Q: How does a binder grip a site made mostly of loops, where oily and aromatic side chains sit among polar backbone groups? That is the problem posed by this DUF1902 domain-containing protein from the Bacteroidota/Chlorobiota group.

The target sequence is: MTITGTVVYNDFEGGFWGIVADDGQALRPLDGLPEAVRKEGCRVETEVEPVQVLSFAMWGTPVKIHAIRPAEPGTGAGESKA

The starting design, a helical minibinder of 80 residues, is: SFSPEDRKEMKEFQRIVGRYVEELLEAAENRDVEGFKKTFEELVNVFEEIFKEKPKIGEFFAENIKRIRRQLLMILKLLQ

The two are predicted to dock like this:
């Protein structure tokens, strides 16, 4: 399932990176996030798979990240500077 | 939205739950069924208290609280 969301950092218990999907769902990546998107507030487009694993995390649904990239509002190269 | 004081309470709550879970997993490792049951009941009371005293915080953690409870019940069944 491909979703858009916002990267968040949570600093308890040694810290972790997660994603809040645009529908409000908190997602907890099993393997963390790649460094390119490790920035509080980074908008991302990501392909996720919820997984059933034993987890005592207090934040987020465990997911596997299949792909993730920054999602820019609007325009990178496409709209140009015009 | 959460105030700075609410965020502090959320972090404290998470720390408390984490300590209970560590204790429960240790009791399970030692096959201490009665210790596990007693500590699990204390944790359930902690969960009930956050919903009563700070319902907004309780709602924020509700899905994870439910998952934790379900998983600890599964472990207790395996110990018995």
């Amino acid at each position: 399932m491909t979703i858009t969301g916002t990267v968040v950092y949570n600093d308890f218990e040694g810290g972790f990176w997660g994603i809040v999907a645009d529908d409000g769902q908190a997602l907890r990546p099993l393997d963390g996030l790649p460094e390119a998107v490790r920035k509080e507030g980074c908008r991302v487009e990501t392909e996720v798979e919820p997984v059933q694993v034993l987890s005592f995390a207090m934040w987020g649904t465990p997911v596997k990240i299949h792909a993730i990239r920054p999602a820019e509002p609007g325009t990178g190269a496409g709209e140009s500077k015009a | 939205s959460f105030s700075p004081e609410d965020r502090k309470e959320m972090k404290e709550f998470q720390r408390i739950v984490g300590r209970y879970v560590e204790e429960l997993l240790e009791a399970a490792e030692n096959r201490d069924v009665e210790g596990f049951k007693k500590t699990f009941e204390e944790l359930v009371n902690v969960f009930e208290e956050i919903f009563k005293e700070k319902p907004k915080i309780g709602e924020f953690f509700a899905e994870n609280i439910k998952r934790i409870r379900r998983q600890l019940l599964m472990i207790l069944k395996l110990l018995q």

A: The binder's first and third helices face the target, mainly at Asp11, Phe12 and the stretch from Leu54 to Gly60. All structures and binding effects here are computed, not measured.

Q: The first trial puts serine in place of Phe60 and leucine in place of Asn64, on the binder's third helix. Both pack against target Trp59, and Asn64 also touches Met58 and hydrogen-bonds to the backbone of Ala57 and Gly60. Should this pair be avoided?

A: Yes, predicted binding drops sharply, and no reliable pose emerges. Serine offers little surface, and leucine's side chain cannot hydrogen-bond, so either could be responsible.

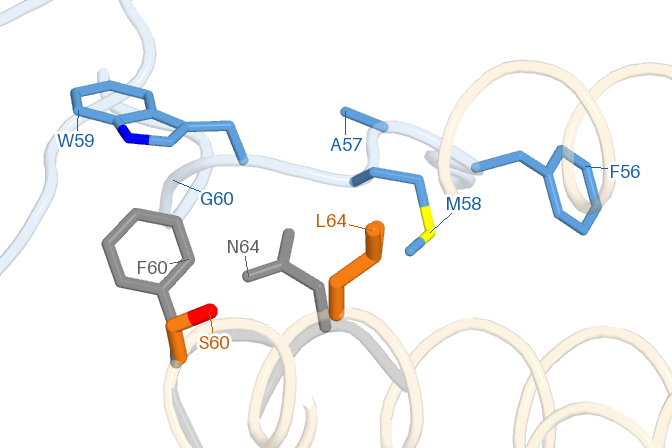
Serine in place of Phe60 and leucine in place of Asn64, overlaid on the earlier pose by target Phe56 to Gly60, with old side chains gray, new ones orange and target residues blue. Here and below, any dashes link polar atoms that lie close in one sampled model; a bond that most other predictions lack is treated as absent in the text.

Q: Would isoleucine in place of Phe60 and valine in place of Asn64, at those same contacts, tend to improve or spoil binding?

A: They are predicted to spoil it badly, leaving the pose uncertain. Oily character alone seems a poor substitute for the ring and the amide.

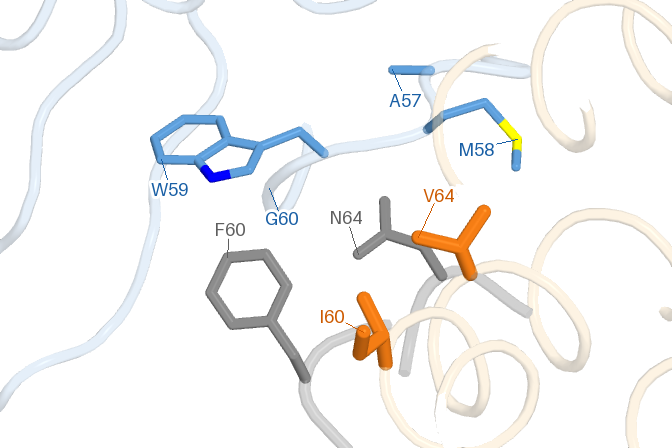
Isoleucine in place of Phe60 and valine in place of Asn64, near target Ala57 to Gly60.

Q: Binder Val17, on the first helix, touches target Met58, while Ile68 and Leu72, on the third, touch Phe56. Is it harmful or helpful to put tyrosine in place of Val17, phenylalanine in place of Ile68 and isoleucine in place of Leu72?

A: Harmful, the prediction says, with no dependable pose. The added rings may crowd the interface.

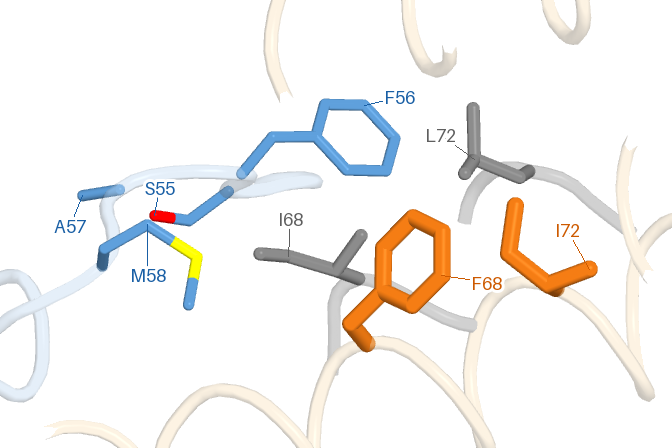
Phenylalanine in place of Ile68 and isoleucine in place of Leu72, near target Ser55 to Met58.

Q: Binder Leu72 rests on target Phe56, and Met74 grazes Leu54. Should valine in place of Leu72 and valine in place of Met74 be avoided?

A: Yes, computed binding falls steeply and the pose is unresolved. Valine is shorter and less comfortable in a helix, which could weaken both packing and fold.

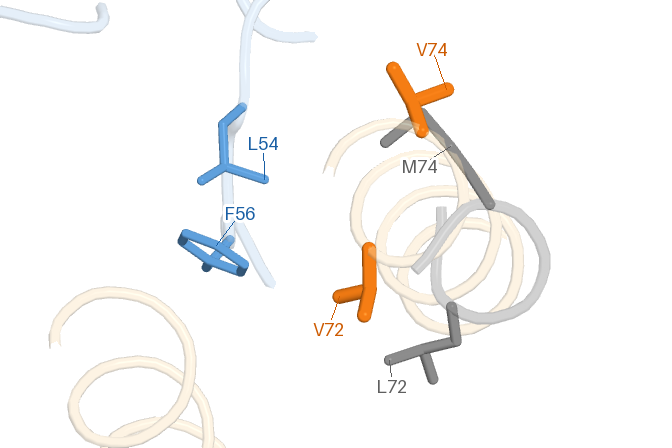
Valine in place of Leu72 and of Met74, near target Leu54 and Phe56.

Q: Binder Phe61 touches target Met58, while Gln71 lies against Leu54 and hydrogen-bonds to the Ser55 backbone. Would tryptophan in place of Phe61 and histidine in place of Gln71 improve or spoil binding?

A: They are expected to spoil it severely, with no convincing pose. Tryptophan may be too large, or histidine may miss the bond that flexible glutamine reaches.

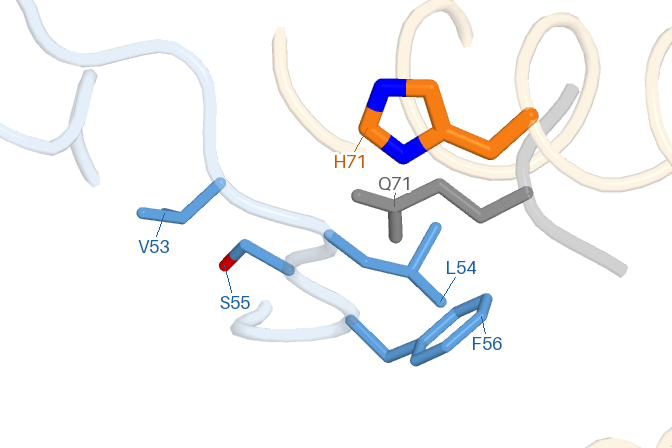
Histidine in place of Gln71, near target Val53 to Phe56.

Q: What about serine in place of Gln71, at those same contacts, with glutamate in place of Ile75, which brushes target Phe56? Harmful or helpful?

A: Very harmful, by prediction, and the binder's placement is unclear. Serine is probably too short to reach the target backbone, and glutamate could bring charge beside an oily ring.

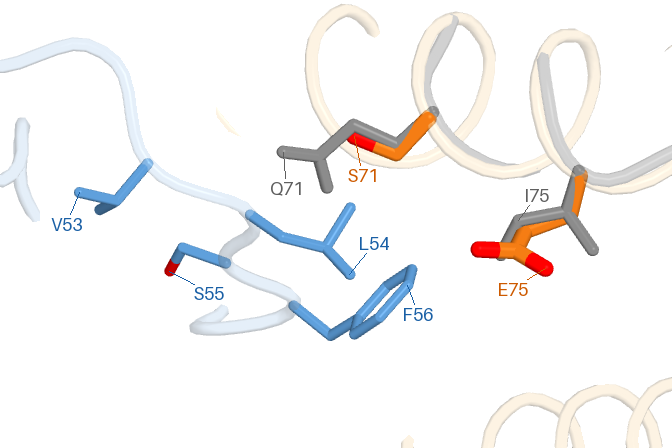
Serine in place of Gln71 and glutamate in place of Ile75, overlaid on the earlier pose by target Val53 to Phe56.

Q: Binder Gln14, on the first helix, packs against target Phe12 and Met58, while Glu23 makes no lasting contact. Should alanine in place of Gln14 and glutamine in place of Glu23 be avoided?

A: No, they greatly boost predicted binding, giving the best design so far, and both carry forward. Ala14 only skims Met58, Gln23 stays clear, and binder Phe61 now reaches target Phe12. Removing a long polar side chain may let the rings meet, though the change at 23 could contribute.

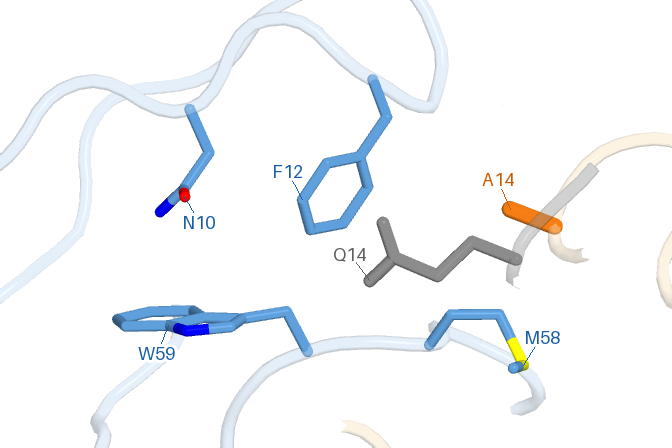
Alanine in place of Gln14, near target Asn10, Phe12, Met58 and Trp59.

Q: In that design, binder Phe13 touches target Met58, and Phe60 touches Phe12 and Trp59. Would tryptophan in place of Phe13 and tyrosine in place of Phe60 improve or spoil binding?

A: They seem to do neither in the prediction, so they are not kept. Tyr60 packs on and hydrogen-bonds to target Trp59, and binder Ile65 gains Met58. But Trp13 leaves the target, and binder positions 60 and 61 lose Phe12. Gains and losses may cancel.

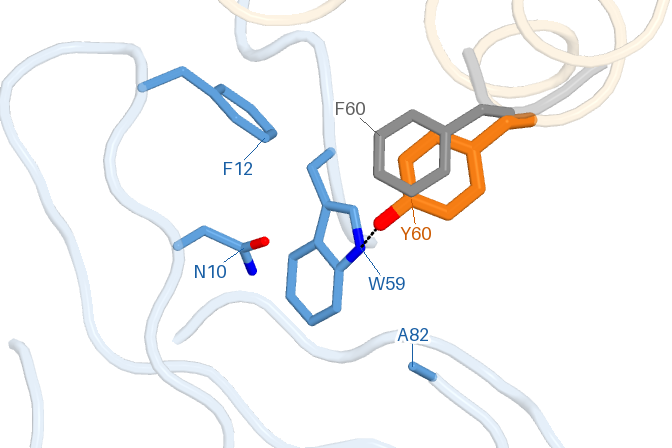
Tyrosine in place of Phe60, near target Asn10, Phe12, Trp59 and Ala82.

Q: Binder Ala14 skims target Met58, and Phe61 packs against Phe12 and Met58. Is tyrosine in place of Ala14, with alanine in place of Phe61, harmful or helpful?

A: Strongly harmful, as modelled. Tyr14 takes over both target residues, Ala61 hardly reaches Met58, and binder Ile68 gains it. However, binder Phe60 loses Phe12, and Asn64 loses packing on Ala57 and Trp59. Moving the ring to the first helix apparently loosens the third helix's fit.

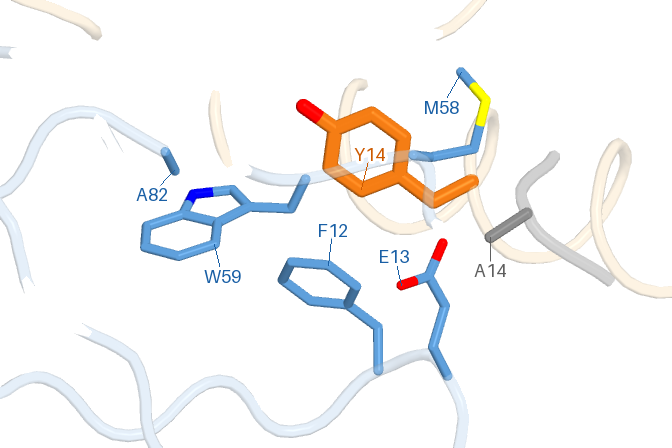
Tyrosine in place of Ala14, near target Phe12, Glu13, Met58, Trp59 and Ala82.

Q: Binder Lys11 forms a salt bridge with target Asp11 and touches Phe12, Val17 touches Met58, and Arg67 hydrogen-bonds to Thr61 and the Gly60 backbone. Should asparagine in place of Lys11, tyrosine in place of Val17 and phenylalanine in place of Arg67 be avoided?

A: Yes, predicted binding drops heavily. Asn11 keeps Phe12 but offers Asp11 only a neutral hydrogen bond. Tyr17 packs on Phe56 and Met58 and bonds to the Phe56 backbone, while Phe67 merely grazes Ser55. Binder Ile65 gains Met58, and Asn64 loses packing on Ala57. The lost salt bridge and arginine bonds may outweigh the additions.

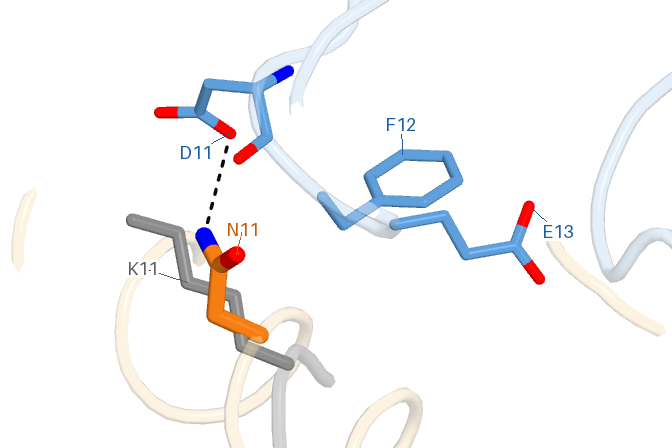
Asparagine in place of Lys11, near target Asp11, Phe12 and Glu13.

Q: Binder Phe60 touches target Phe12 and Trp59, while Asn64 and Gln71 bond to the loop backbone. Would tryptophan in place of Phe60, leucine in place of Asn64 and alanine in place of Gln71 improve or spoil binding?

A: They should spoil it greatly, going by the prediction, and no trustworthy pose appears. Losing both amides is a plausible cause, though the larger ring may also interfere.

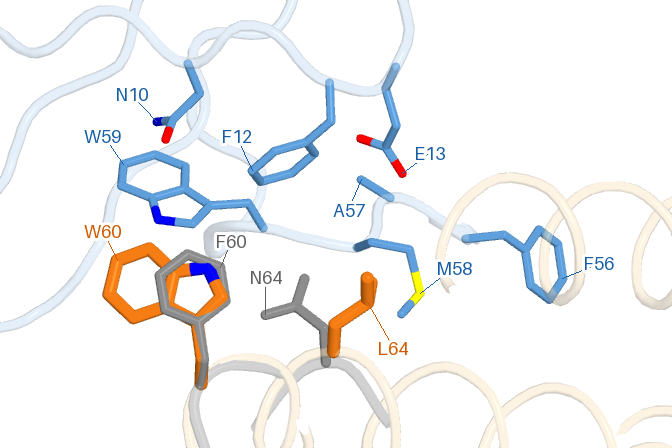
Tryptophan in place of Phe60 and leucine in place of Asn64, overlaid on the earlier pose by target Asn10, Phe12, Glu13 and Phe56 to Trp59.

Q: Binder Arg7 has no stable contact, while Ile68 and Leu72 touch target Phe56. Is it harmful or helpful to put aspartate in place of Arg7, leucine in place of Ile68 and methionine in place of Leu72?

A: Very harmful, computationally. Asp7 stays clear, and Leu68 and Met72 keep Phe56, joined by binder Ile75. Yet binder Phe60 loses Phe12, and Arg67 loses its bond to Gly60. Altered packing may shift the helix, or the charge reversal may matter.

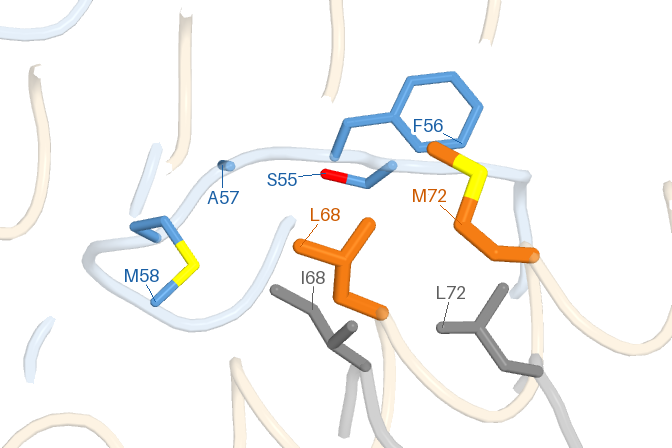
Leucine in place of Ile68 and methionine in place of Leu72, near target Ser55 to Met58.

Q: Neither binder Phe51, on the second helix, nor Lys56, on the third, steadily touches the target. Should glutamate in place of Phe51 and arginine in place of Lys56 be avoided?

A: Not necessarily; the pair is predicted to be neutral, and is not kept. Neither new residue engages the target, which probably explains it.

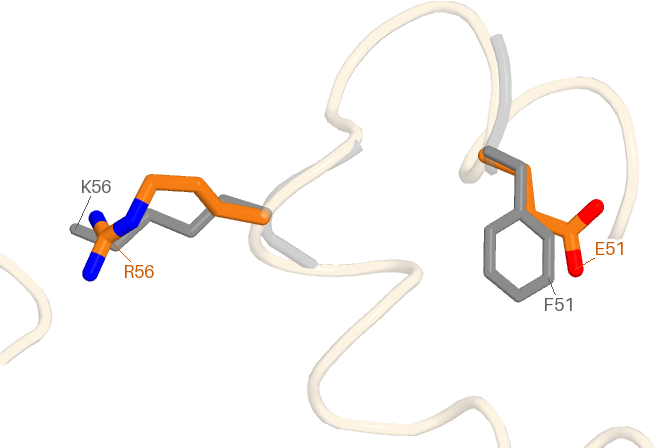
Glutamate in place of Phe51 and arginine in place of Lys56, with no target residue close enough to draw.

Q: Binder Phe13 touches target Met58, while Glu41, on the second helix, has no regular contact. Would leucine in place of Phe13 and serine in place of Glu41 improve or spoil binding?

A: They are predicted to improve it, and both enter the best design so far. Leu13 still touches Met58 and Ser41 stays off the target, so the contacts don't explain the gain.

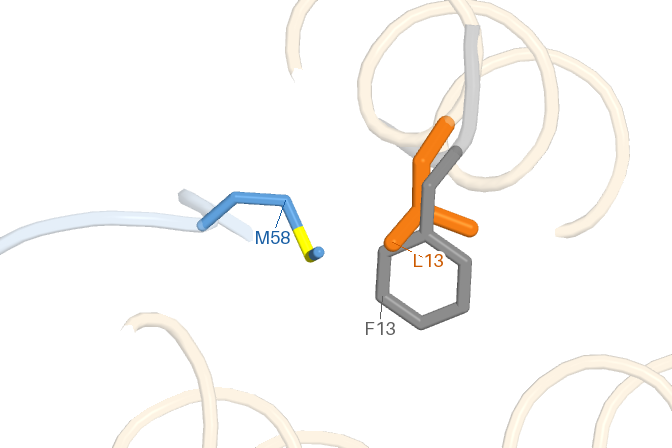
Leucine in place of Phe13, near target Met58.

Q: Binder Val21, Gln71 and Leu72 all touch target Phe56, and Gln71 also holds Leu54 and the Ser55 backbone. Is it harmful or helpful to put methionine in place of Val21, tyrosine in place of Gln71 and tyrosine in place of Leu72?

A: Severely harmful, the model suggests, with no settled pose. Enlarging all three may overcrowd Phe56, and the glutamine amide is gone too.

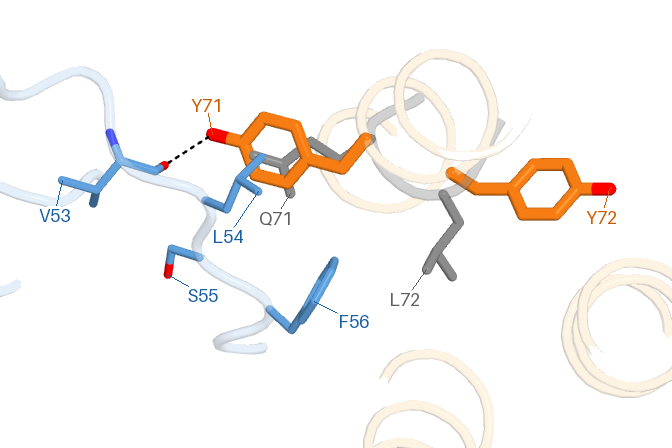
Tyrosine in place of Gln71 and of Leu72, near target Val53 to Phe56.

Q: Binder Lys11 now touches only target Phe12, Glu63 has no persistent contact, and Leu72 touches Phe56. Should arginine in place of Lys11, proline in place of Glu63 and phenylalanine in place of Leu72 be avoided?

A: No, they boost predicted binding, and all are kept. Arg11 packs on Asp11 and Phe12 and restores the salt bridge, Phe72 meets Phe56, and Pro63 stays off the target. Charge pairing and ring packing may both help, but no replacement can be credited alone.

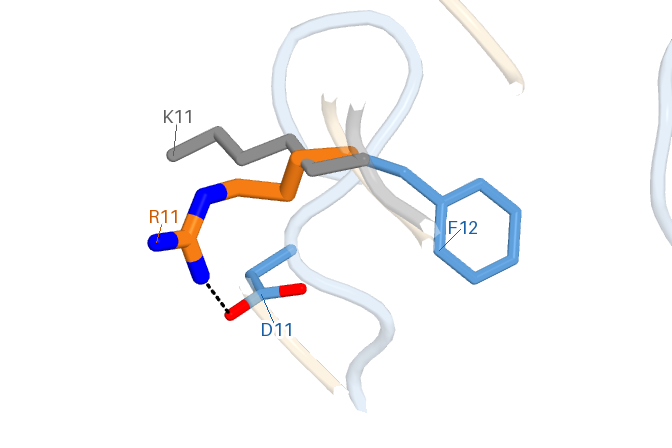
Arginine in place of Lys11, near target Asp11 and Phe12.

Q: Which design comes out best overall?

A: That one, predicted to bind far better than the start, with a confidently modelled interface. It carries Arg11, Leu13, Ala14, Gln23, Ser41, Pro63 and Phe72.

Its sequence is: SFSPEDRKEMRELARIVGRYVEQLLEAAENRDVEGFKKTFSELVNVFEEIFKEKPKIGEFFAPNIKRIRRQFLMILKLLQ

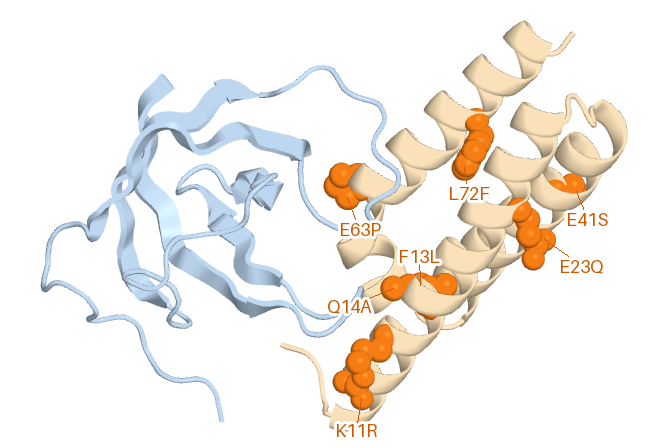
The whole final complex, with the target pale blue, the binder pale orange and side chains that differ from the start as orange spheres.

Q: What does this target want from a binder?

A: The predictions favor oily packing flanked by polar anchors. Binder Val21, Leu25, Ile68 and Phe72 surround target Phe56. Leu13, Val17 and Phe61 cover Met58, and the rings of Phe60 and Phe61 meet Phe12, with Phe60 also on Trp59. A small residue at binder position 14 seems to leave them room. Binder Asn64, Arg67 and Gln71 supply hydrogen bonds to the loop backbone, and a long positive side chain at 11 pairs with target Asp11.

The predictions argue against giving up those polar anchors, shrinking the rings at binder positions 60 and 61, or enlarging several residues around target Phe56 at once. Since the replacements come in groups, these preferences remain inferences.